# Minibinder contacts on ribonuclease VapC

The binder covers a surface of ribonuclease VapC from Polyangiaceae where helices and adjoining loops present nonpolar side chains interspersed with polar and charged groups.

Target sequence: MVRPSRGGFMQIVLDSSVAIASMKPREPGHADALGFLERARAAVAAGAARVLAPPELWLEVYVAEQRLAASRRAAPAAASPLGGLAIELVAPVDAGAITEFLDQLTRRMRGRRPFANATDLVYLWAARRADATVVTLDEGLLKYHGVVCDVTRPQHVRLESG

Starting minibinder, 87 residues: NDEKLAFEFQALFGQFVAYYMQGKNDDKEVDKIFQEMLKLVVKLGKSSDKEIKQTVADAVKFLINILPKSSKYAKKFKEVYDKVFKN

Backbone model:
């Protein structure tokens, strides 16, 4: 695959595991998640990256925030861990888009169903559609690296900081 | 069967959120997605799969949270949530 970027511009689909780890100081990968989000904010501000996500990102962060705190904090529209990323929404045009993608993914995995939870697969769909890299701490998603898109850990992403 | 219905719900969830976040104005299309979602919430609320039930419950609570409190959609989601998930 030939990419126009020479390490300059990058499109990223942000998996919720990174946002959630950044909210949990004792979570394995917390420091990597925080460091990545800071670099991503800088790269977006510099025009060196775009961050995308399916609607499920907001759902999963909402659930995590509910569990972490009965904090009474009114969550602003851009939740704290997601602020400064200018996240673009990638959503299906109809119900069939997701089910067709899941069928395609299953065939590439030789008919095996690789996830118990369909929510994680939608991040792969979003990345494939946007020609983006999934950034995740989820070992289940990392197994999909190279199947339909690049899938990588936050500490392994190189971003131009300007 | 419940897994297939859960995938259908997930797709409708994404469409509904996309319409709302992108400011799409087609009330008929939004209403259609909404009605299909409600049917699936009722069916999946009866699922023996605890993960599916919890996922749907969380999604409905999220939708109630992001919609204006005066929204007919928010009012109906809350009504159905209370009926289906509260014991």
């Amino acid at each position: 695959m030939v990419r126009p970027s020479r390490g300059g511009f990058m499109q990223i689909v942000l998996d919720s595991s990174v946002a959630i780890a950044s909210m949990k100081p004792r979570e394995p990968g917390h420091a990597d998640a925080l460091g990545f989000l800071e670099r991503a904010r800088a790269a977006v501000a510099a025009g060196a990256a775009r961050v995308l996500a399916p609607p499920e990102l907001w759902l999963e962060v909402y659930v995590a925030e509910q569990r972490l705190a009965a904090s009474r904090r009114a969550a602003p529209a851009a939740a704290s861990p997601l602020g400064g990323l200018a996240i673009e929404l990638v959503a299906p045009v109809d119900a069939g888009a997701i089910t067709e993608f899941l069928d395609q993914l299953t065939r590439r995995m030789r008919g095996r169903r690789p996830f118990a939870n369909a929510t994680d697969l939608v991040y792969l769909w979003a990345a494939r559609r946007a020609d983006a890299t999934v950034v995740t701490l989820d070992e289940g998603l990392l197994k999909y690296h190279g199947v339909v898109c690049d899938v990588t850990r936050p500490q392994h992403v190189r971003l131009e900081s300007g | 069967n419940d897994e297939k219905l859960a995938f259908e719900f997930q797709a409708l969830f994404g469409q509904f959120v996309a319409y709302y976040m992108q400011g799409k104005n087609d009330d008929k299309e939004v209403d259609k997605i909404f009605q299909e979602m409600l049917k699936l919430v009722v069916k999946l609320g009866k699922s023996s799969d605890k993960e599916i039930k919890q996922t749907v419950a969380d999604a409905v609570k999220f939708l109630i949270n992001i919609l204006p409190k005066s929204s007919k959609y928010a009012k109906k989601f809350k009504e159905v949530y209370d009926k289906v998930f509260k014991n």

All structures and outcomes here come from computation, not from an assay. Each trial makes swaps in the baseline, the best binder so far, and they carry forward only where stated.

## The middle of helix 1 and the contact with target Y62

Trial 1 is E3N+Q10N. Binder E3 has no steady contact, while Q10 hydrogen-bonds to target E56 and the backbone of A118. The variant's predicted engagement with the target fades. N10 only grazes these residues, suggesting that the shorter amide cannot reach its partners, though E3N may contribute.

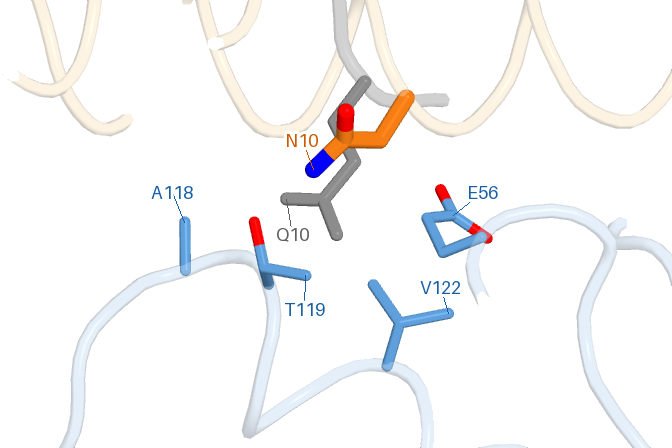
Q10N beside target E56, A118, T119 and V122, with the old side chain gray, the new one orange and target residues blue. The close-ups each come from a single predicted structure, whose polar contacts are dashed; a bond that most other predictions lack is treated as absent in the text.

Trial 2 is G14I+N65M. Binder G14 lightly brushes target P55, A91 and P92, and N65, on helix 3, rests against target Y62. Predicted binding goes down sharply. No reliable bound arrangement emerges. A branched side chain may not fit where glycine sits, but the two swaps are not separated.

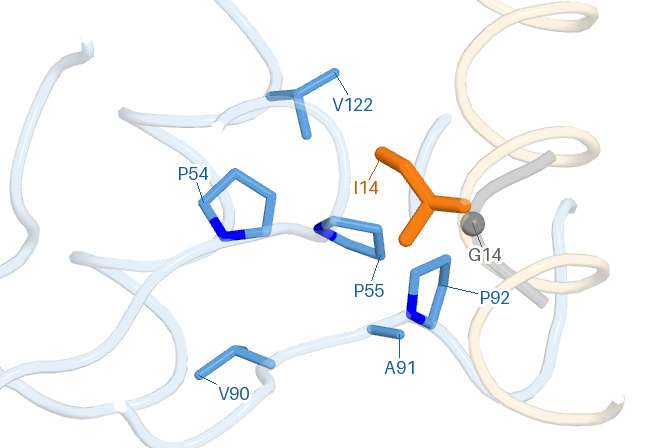
G14I with target P55, A91, P92 and their neighbors.

Trial 3, E3A+N65E, replaces binder E3, which lacks a steady partner, and N65, which lies against target Y62. If it is applied, binding is expected to fall steeply. A3 makes no steady contact and E65 still meets Y62, so the contacts do not explain the loss.

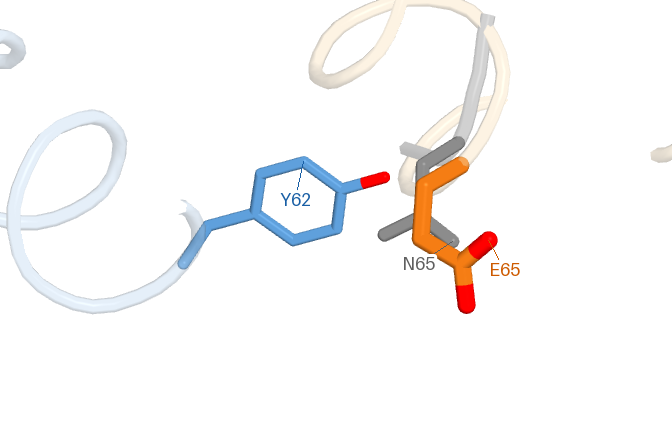
N65E beside target Y62.

Trial 4 is G14Q alone, at the glycine skimming target P55, A91 and P92. Against the baseline, the variant is predicted to bind more weakly. Q14 lies against target P55, E56 and P92 and hydrogen-bonds to E56. Fitting a side chain into this close approach probably costs more than the added contacts return.

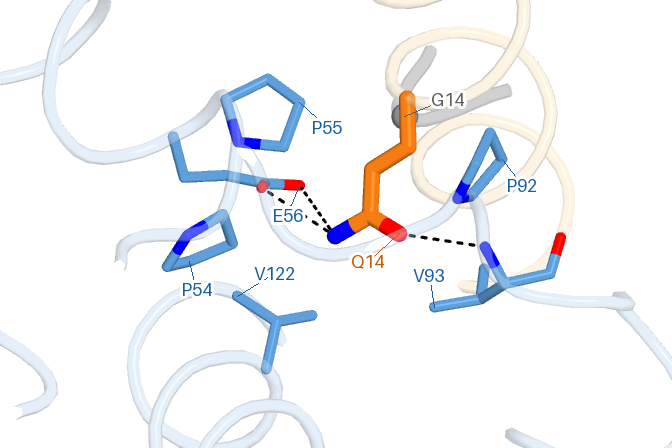
G14Q with target P55, E56, P92 and their neighbors.

Trial 5 is Q10H+V17I. Binder Q10 hydrogen-bonds to target E56 and the A118 backbone, and V17 touches target P55. Modelled engagement intensifies, and both swaps enter the baseline. H10 hydrogen-bonds to target E56 and T119 and nestles against A118 and V122, while I17 stays on P55. The ring may combine polar bonding with a fuller fit, though isoleucine's extra carbon could also help.

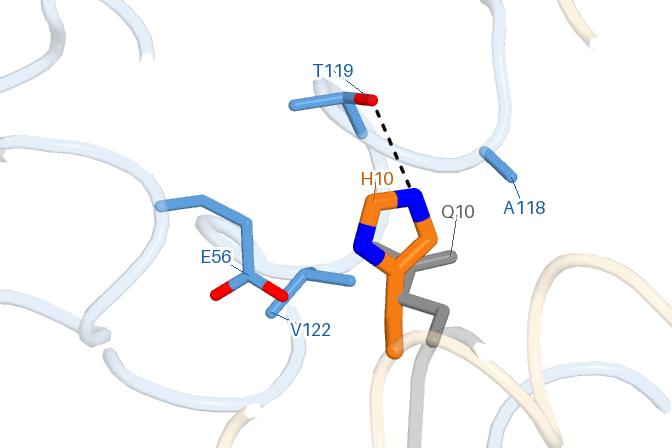
Q10H among target E56, A118, T119 and V122.

## Nonpolar contacts of helices 1 and 3

Trial 6 is F7L, where the binder's ring sits against target I98, L102, A118 and L121. Predicted binding goes up, and L7 joins the baseline. Leucine keeps the same partners, so its smaller, flexible side chain may simply settle into this aliphatic patch more comfortably.

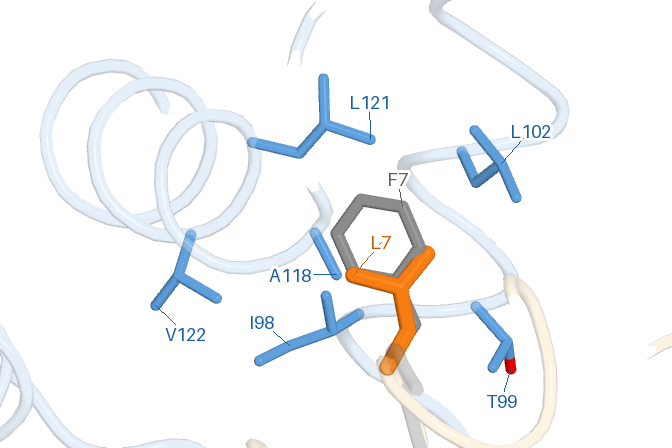
F7L with target I98, L102, A118, L121 and their neighbors.

Trial 7 is F13Y+F62W. Binder F13 covers target P55, E56 and L59, and binder F62 covers target W58, L59 and Y62. With both swaps applied, binding is expected to drop sharply. The binder can no longer be placed with confidence. The added hydroxyl or the larger ring may overfill a close fit.

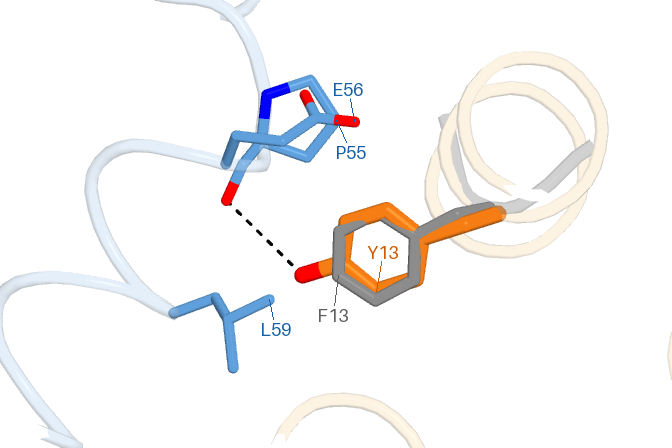
F13Y beside target P55, E56 and L59.

Trial 8 is D58I+F62S, on helix 3. Binder D58 touches target V63, and F62 lies on target W58, L59 and Y62. Compared with the baseline, the variant is predicted to bind far more weakly. Its placement is uncertain. Serine plausibly leaves the aromatic patch uncovered, but D58I may share the blame.

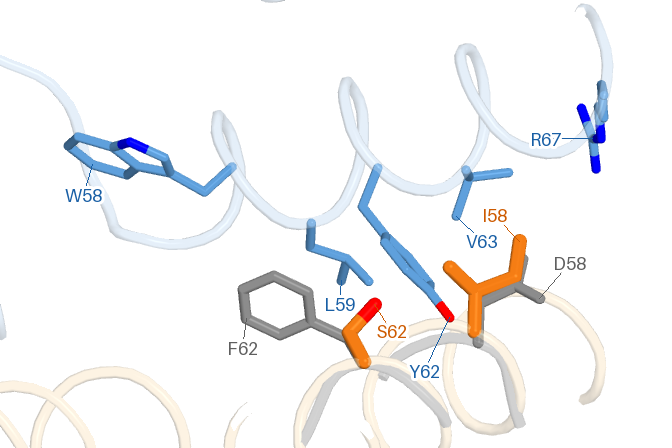
D58I+F62S laid onto the baseline's pose, with target W58, L59, Y62, V63 and R67.

Trial 9 is I17W, at a helix 1 residue resting on target P55. Predicted engagement fades greatly. W17 reaches target P55, W58 and L89, binder M21 gains target L89, and binder D58 forms a salt bridge with target R67. However, binder H10 loses its hydrogen bond to target T119, and binder A11 and F13 lose target I98 and E56, respectively. The bulky ring may shift helix 1 out of its seat.

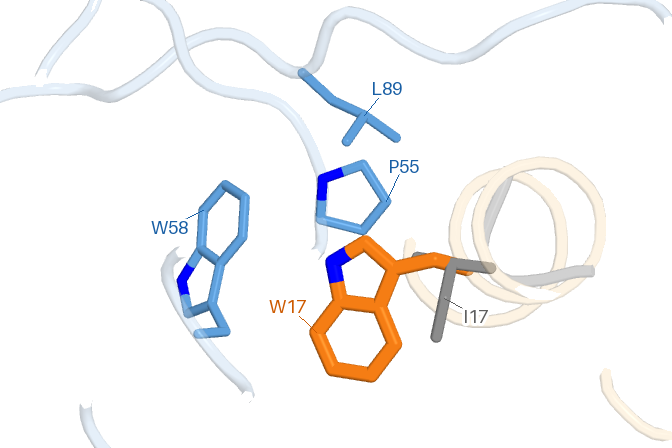
I17W beside target P55, W58 and L89.

Trial 10 is A59V+K69E. Binder A59, on helix 3, touches target L59, while K69 sits in a loop with no steady partner. Computed binding goes up, and the baseline takes both swaps. V59 stays on L59, and E69 remains unpartnered. Binder L7 and L12 gain target T99 and A95, respectively, while H10 loses its hydrogen bond to target T119 and Q15 loses target P92. Valine may fill the space beside L59 better, though the charge reversal could also matter.

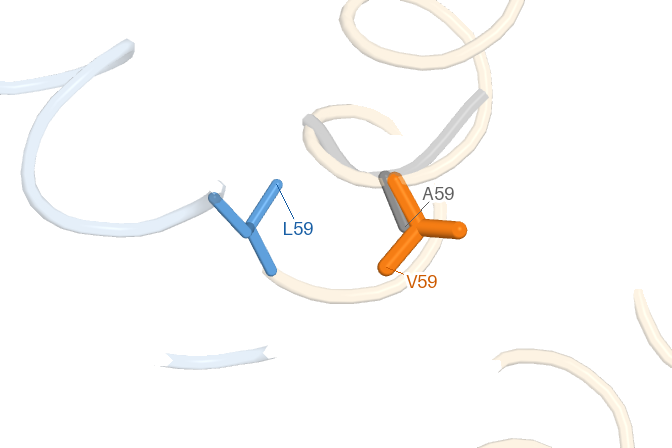
A59V beside target L59.

## The rim of the interface

Trial 11 is N65L, at the binder asparagine lying against target Y62. If it is applied, binding is expected to go down. L65 keeps that contact, while target T99 trades binder L7 for E8. The contacts give no clear cause, but a small neutral amide may suit this edge better than leucine does.

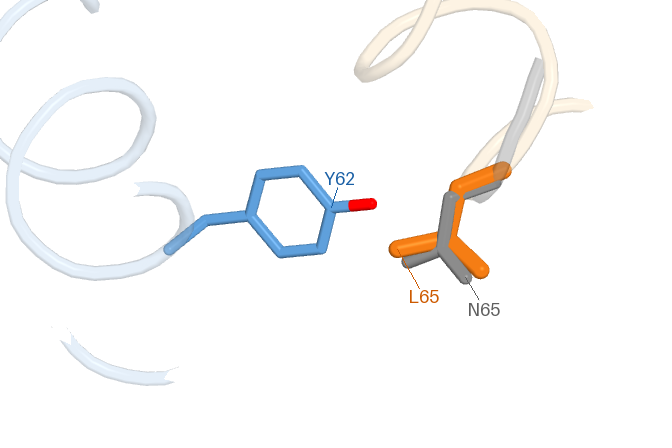
N65L beside target Y62.

Trial 12 is L12V+Q15V. Binder L12 touches target A95, and Q15 lies along target V93 and D94, hydrogen-bonding to the V93 backbone. Relative to the baseline, the variant's predicted binding is weaker. V12 keeps A95, and V15 meets target P92 and D94 without a hydrogen bond. Binder L7 and F13 also lose target T99 and L59, respectively. The missing backbone bond is a plausible cause, although neither swap is tested alone.

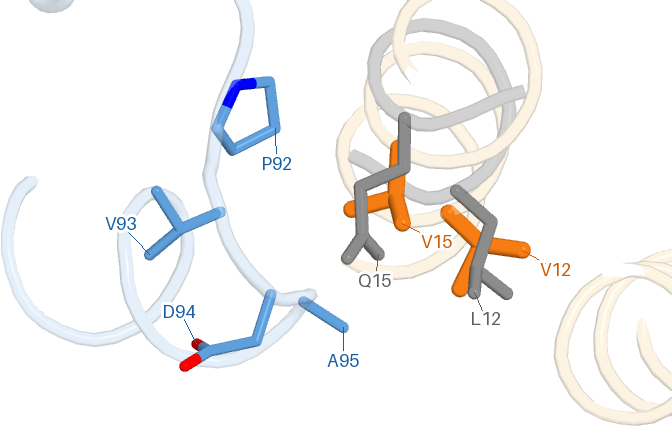
L12V+Q15V along target P92, V93, D94 and A95.

Trial 13 is E3Q+K4Y, near the start of helix 1. In this baseline, binder E3 touches target L102 and forms a salt bridge with R113, while binder K4 touches target T99 and pairs with D103. Predicted engagement remains about steady, so the baseline is unchanged. Q3 only brushes target F115, but Y4 lies on target T99 and L102 and hydrogen-bonds to D103. Tyrosine's contacts may offset the lost charge pairs.

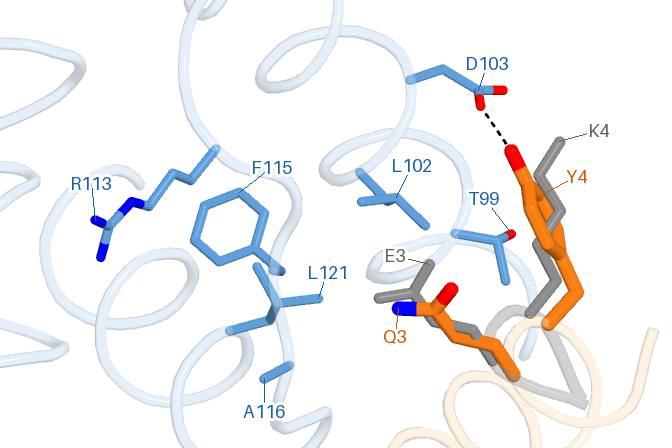
E3Q+K4Y with target T99, L102, D103, R113, F115 and their neighbors.

## Around target P55, E56 and the neighboring loop

Trial 14 is H10L+Q15E. Binder H10 hydrogen-bonds to target E56, and Q15 to the backbone of target V93. Modelled binding goes down steeply. L10 keeps histidine's neighbors and E15 still touches V93, but both hydrogen bonds vanish, and binder K4 and L7 lose target T99. Neither leucine nor charged glutamate has a side-chain hydrogen-bond donor, which likely matters here.

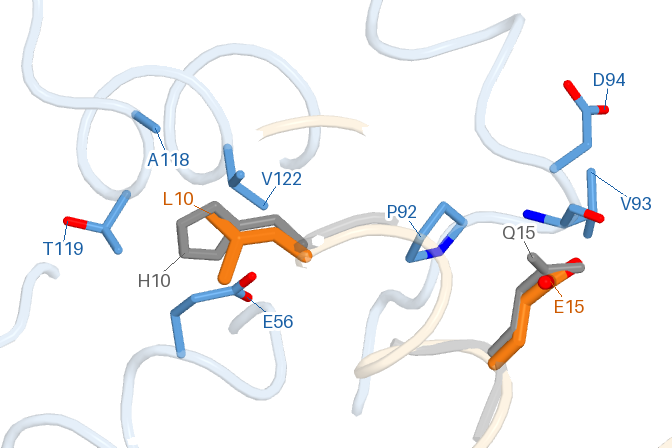
H10L+Q15E with target E56, V93, A118, T119 and their neighbors.

Trial 15 is F13I+G14Y. Binder F13 covers target P55, E56 and L59, and G14 skims target P55, A91 and P92. If both are replaced, binding is predicted to fall sharply. No dependable complex emerges. Tyrosine probably crowds the glycine site, and losing the F13 ring may add to the cost.

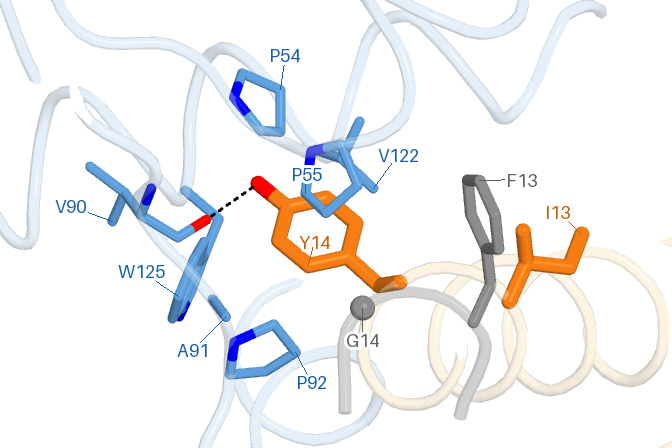
F13I+G14Y with target P55, A91, P92, W125 and their neighbors.

Trial 16 is F13H+D58S, replacing the binder's ring over target P55, E56 and L59 and its aspartate against target V63. Set against the baseline, the variant is expected to bind far more weakly. H13 retains only P55, and S58 just grazes L59. Binder Q15 regains target P92, while L7 loses target T99. Smaller, polar replacements seem to cover this target helix poorly.

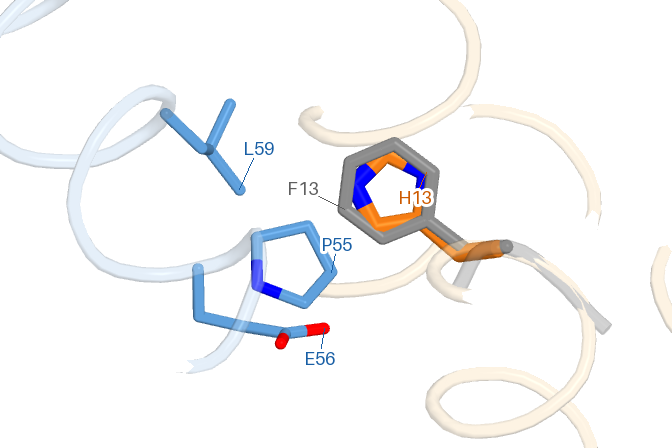
F13H beside target P55, E56 and L59.

Trial 17 is E8F+G14W. Both binder residues make only glancing contact, E8 with target A95 and T99, and G14 with target P55, A91 and P92. Computed engagement fades greatly. F8 rests on A95, while W14 meets target P54, P55, P92, I98, V122 and W125 and hydrogen-bonds to E56. Meanwhile, binder K4 loses target T99 and D103, and H10 loses target V122. Tryptophan may act as a wedge that displaces the rest of the helix, though E8F is not ruled out.

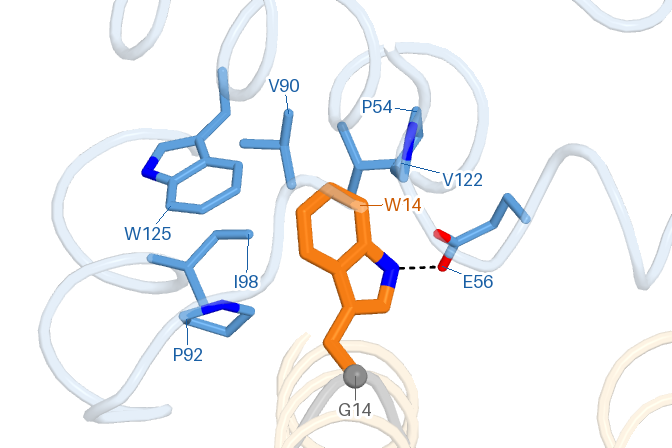
G14W among target P54, E56, V90, P92, I98, V122 and W125.

## The whole interface

The best design carries F7L+Q10H+V17I+A59V+K69E and is predicted to bind far better than the start, with a confidently modelled interface.

Final sequence: NDEKLALEFHALFGQFIAYYMQGKNDDKEVDKIFQEMLKLVVKLGKSSDKEIKQTVADVVKFLINILPESSKYAKKFKEVYDKVFKN

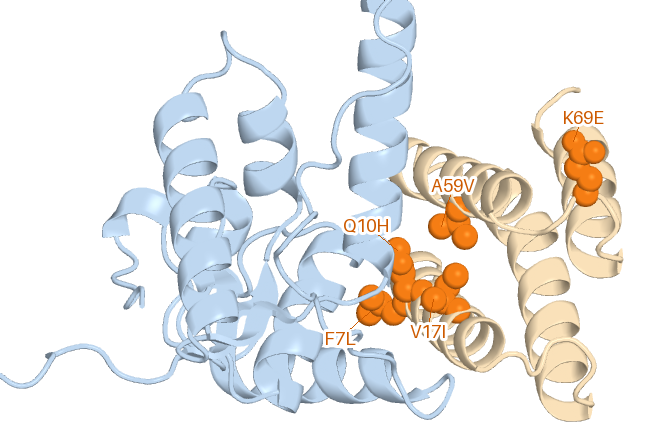
The final complex, with the target pale blue, the binder pale orange and side chains that differ from the start as orange spheres.

The predictions favor a closely seated helix 1 with moderately sized nonpolar side chains: binder L7 against target I98, L102, A118 and L121, A11 against target P92, A95 and I98, and I17 against target P55 and L89. They favor keeping binder F13 and F62 over the target helix running from P55 to Y62, with binder D58, V59 and N65 alongside, although much of that evidence comes from paired swaps.

The preferred polar contacts use hydrogen-bond donors, binder H10 for target E56 and binder Q15 for the target V93 backbone. Binder positions 3 and 4 accept either the charged pair or glutamine with tyrosine.

The predictions argue against replacing binder G14, putting tryptophan at position 17 or leucine at 65, and removing those donors. On this surface, extra contacts from a bulky side chain do not appear to repay disturbing the fit of helix 1.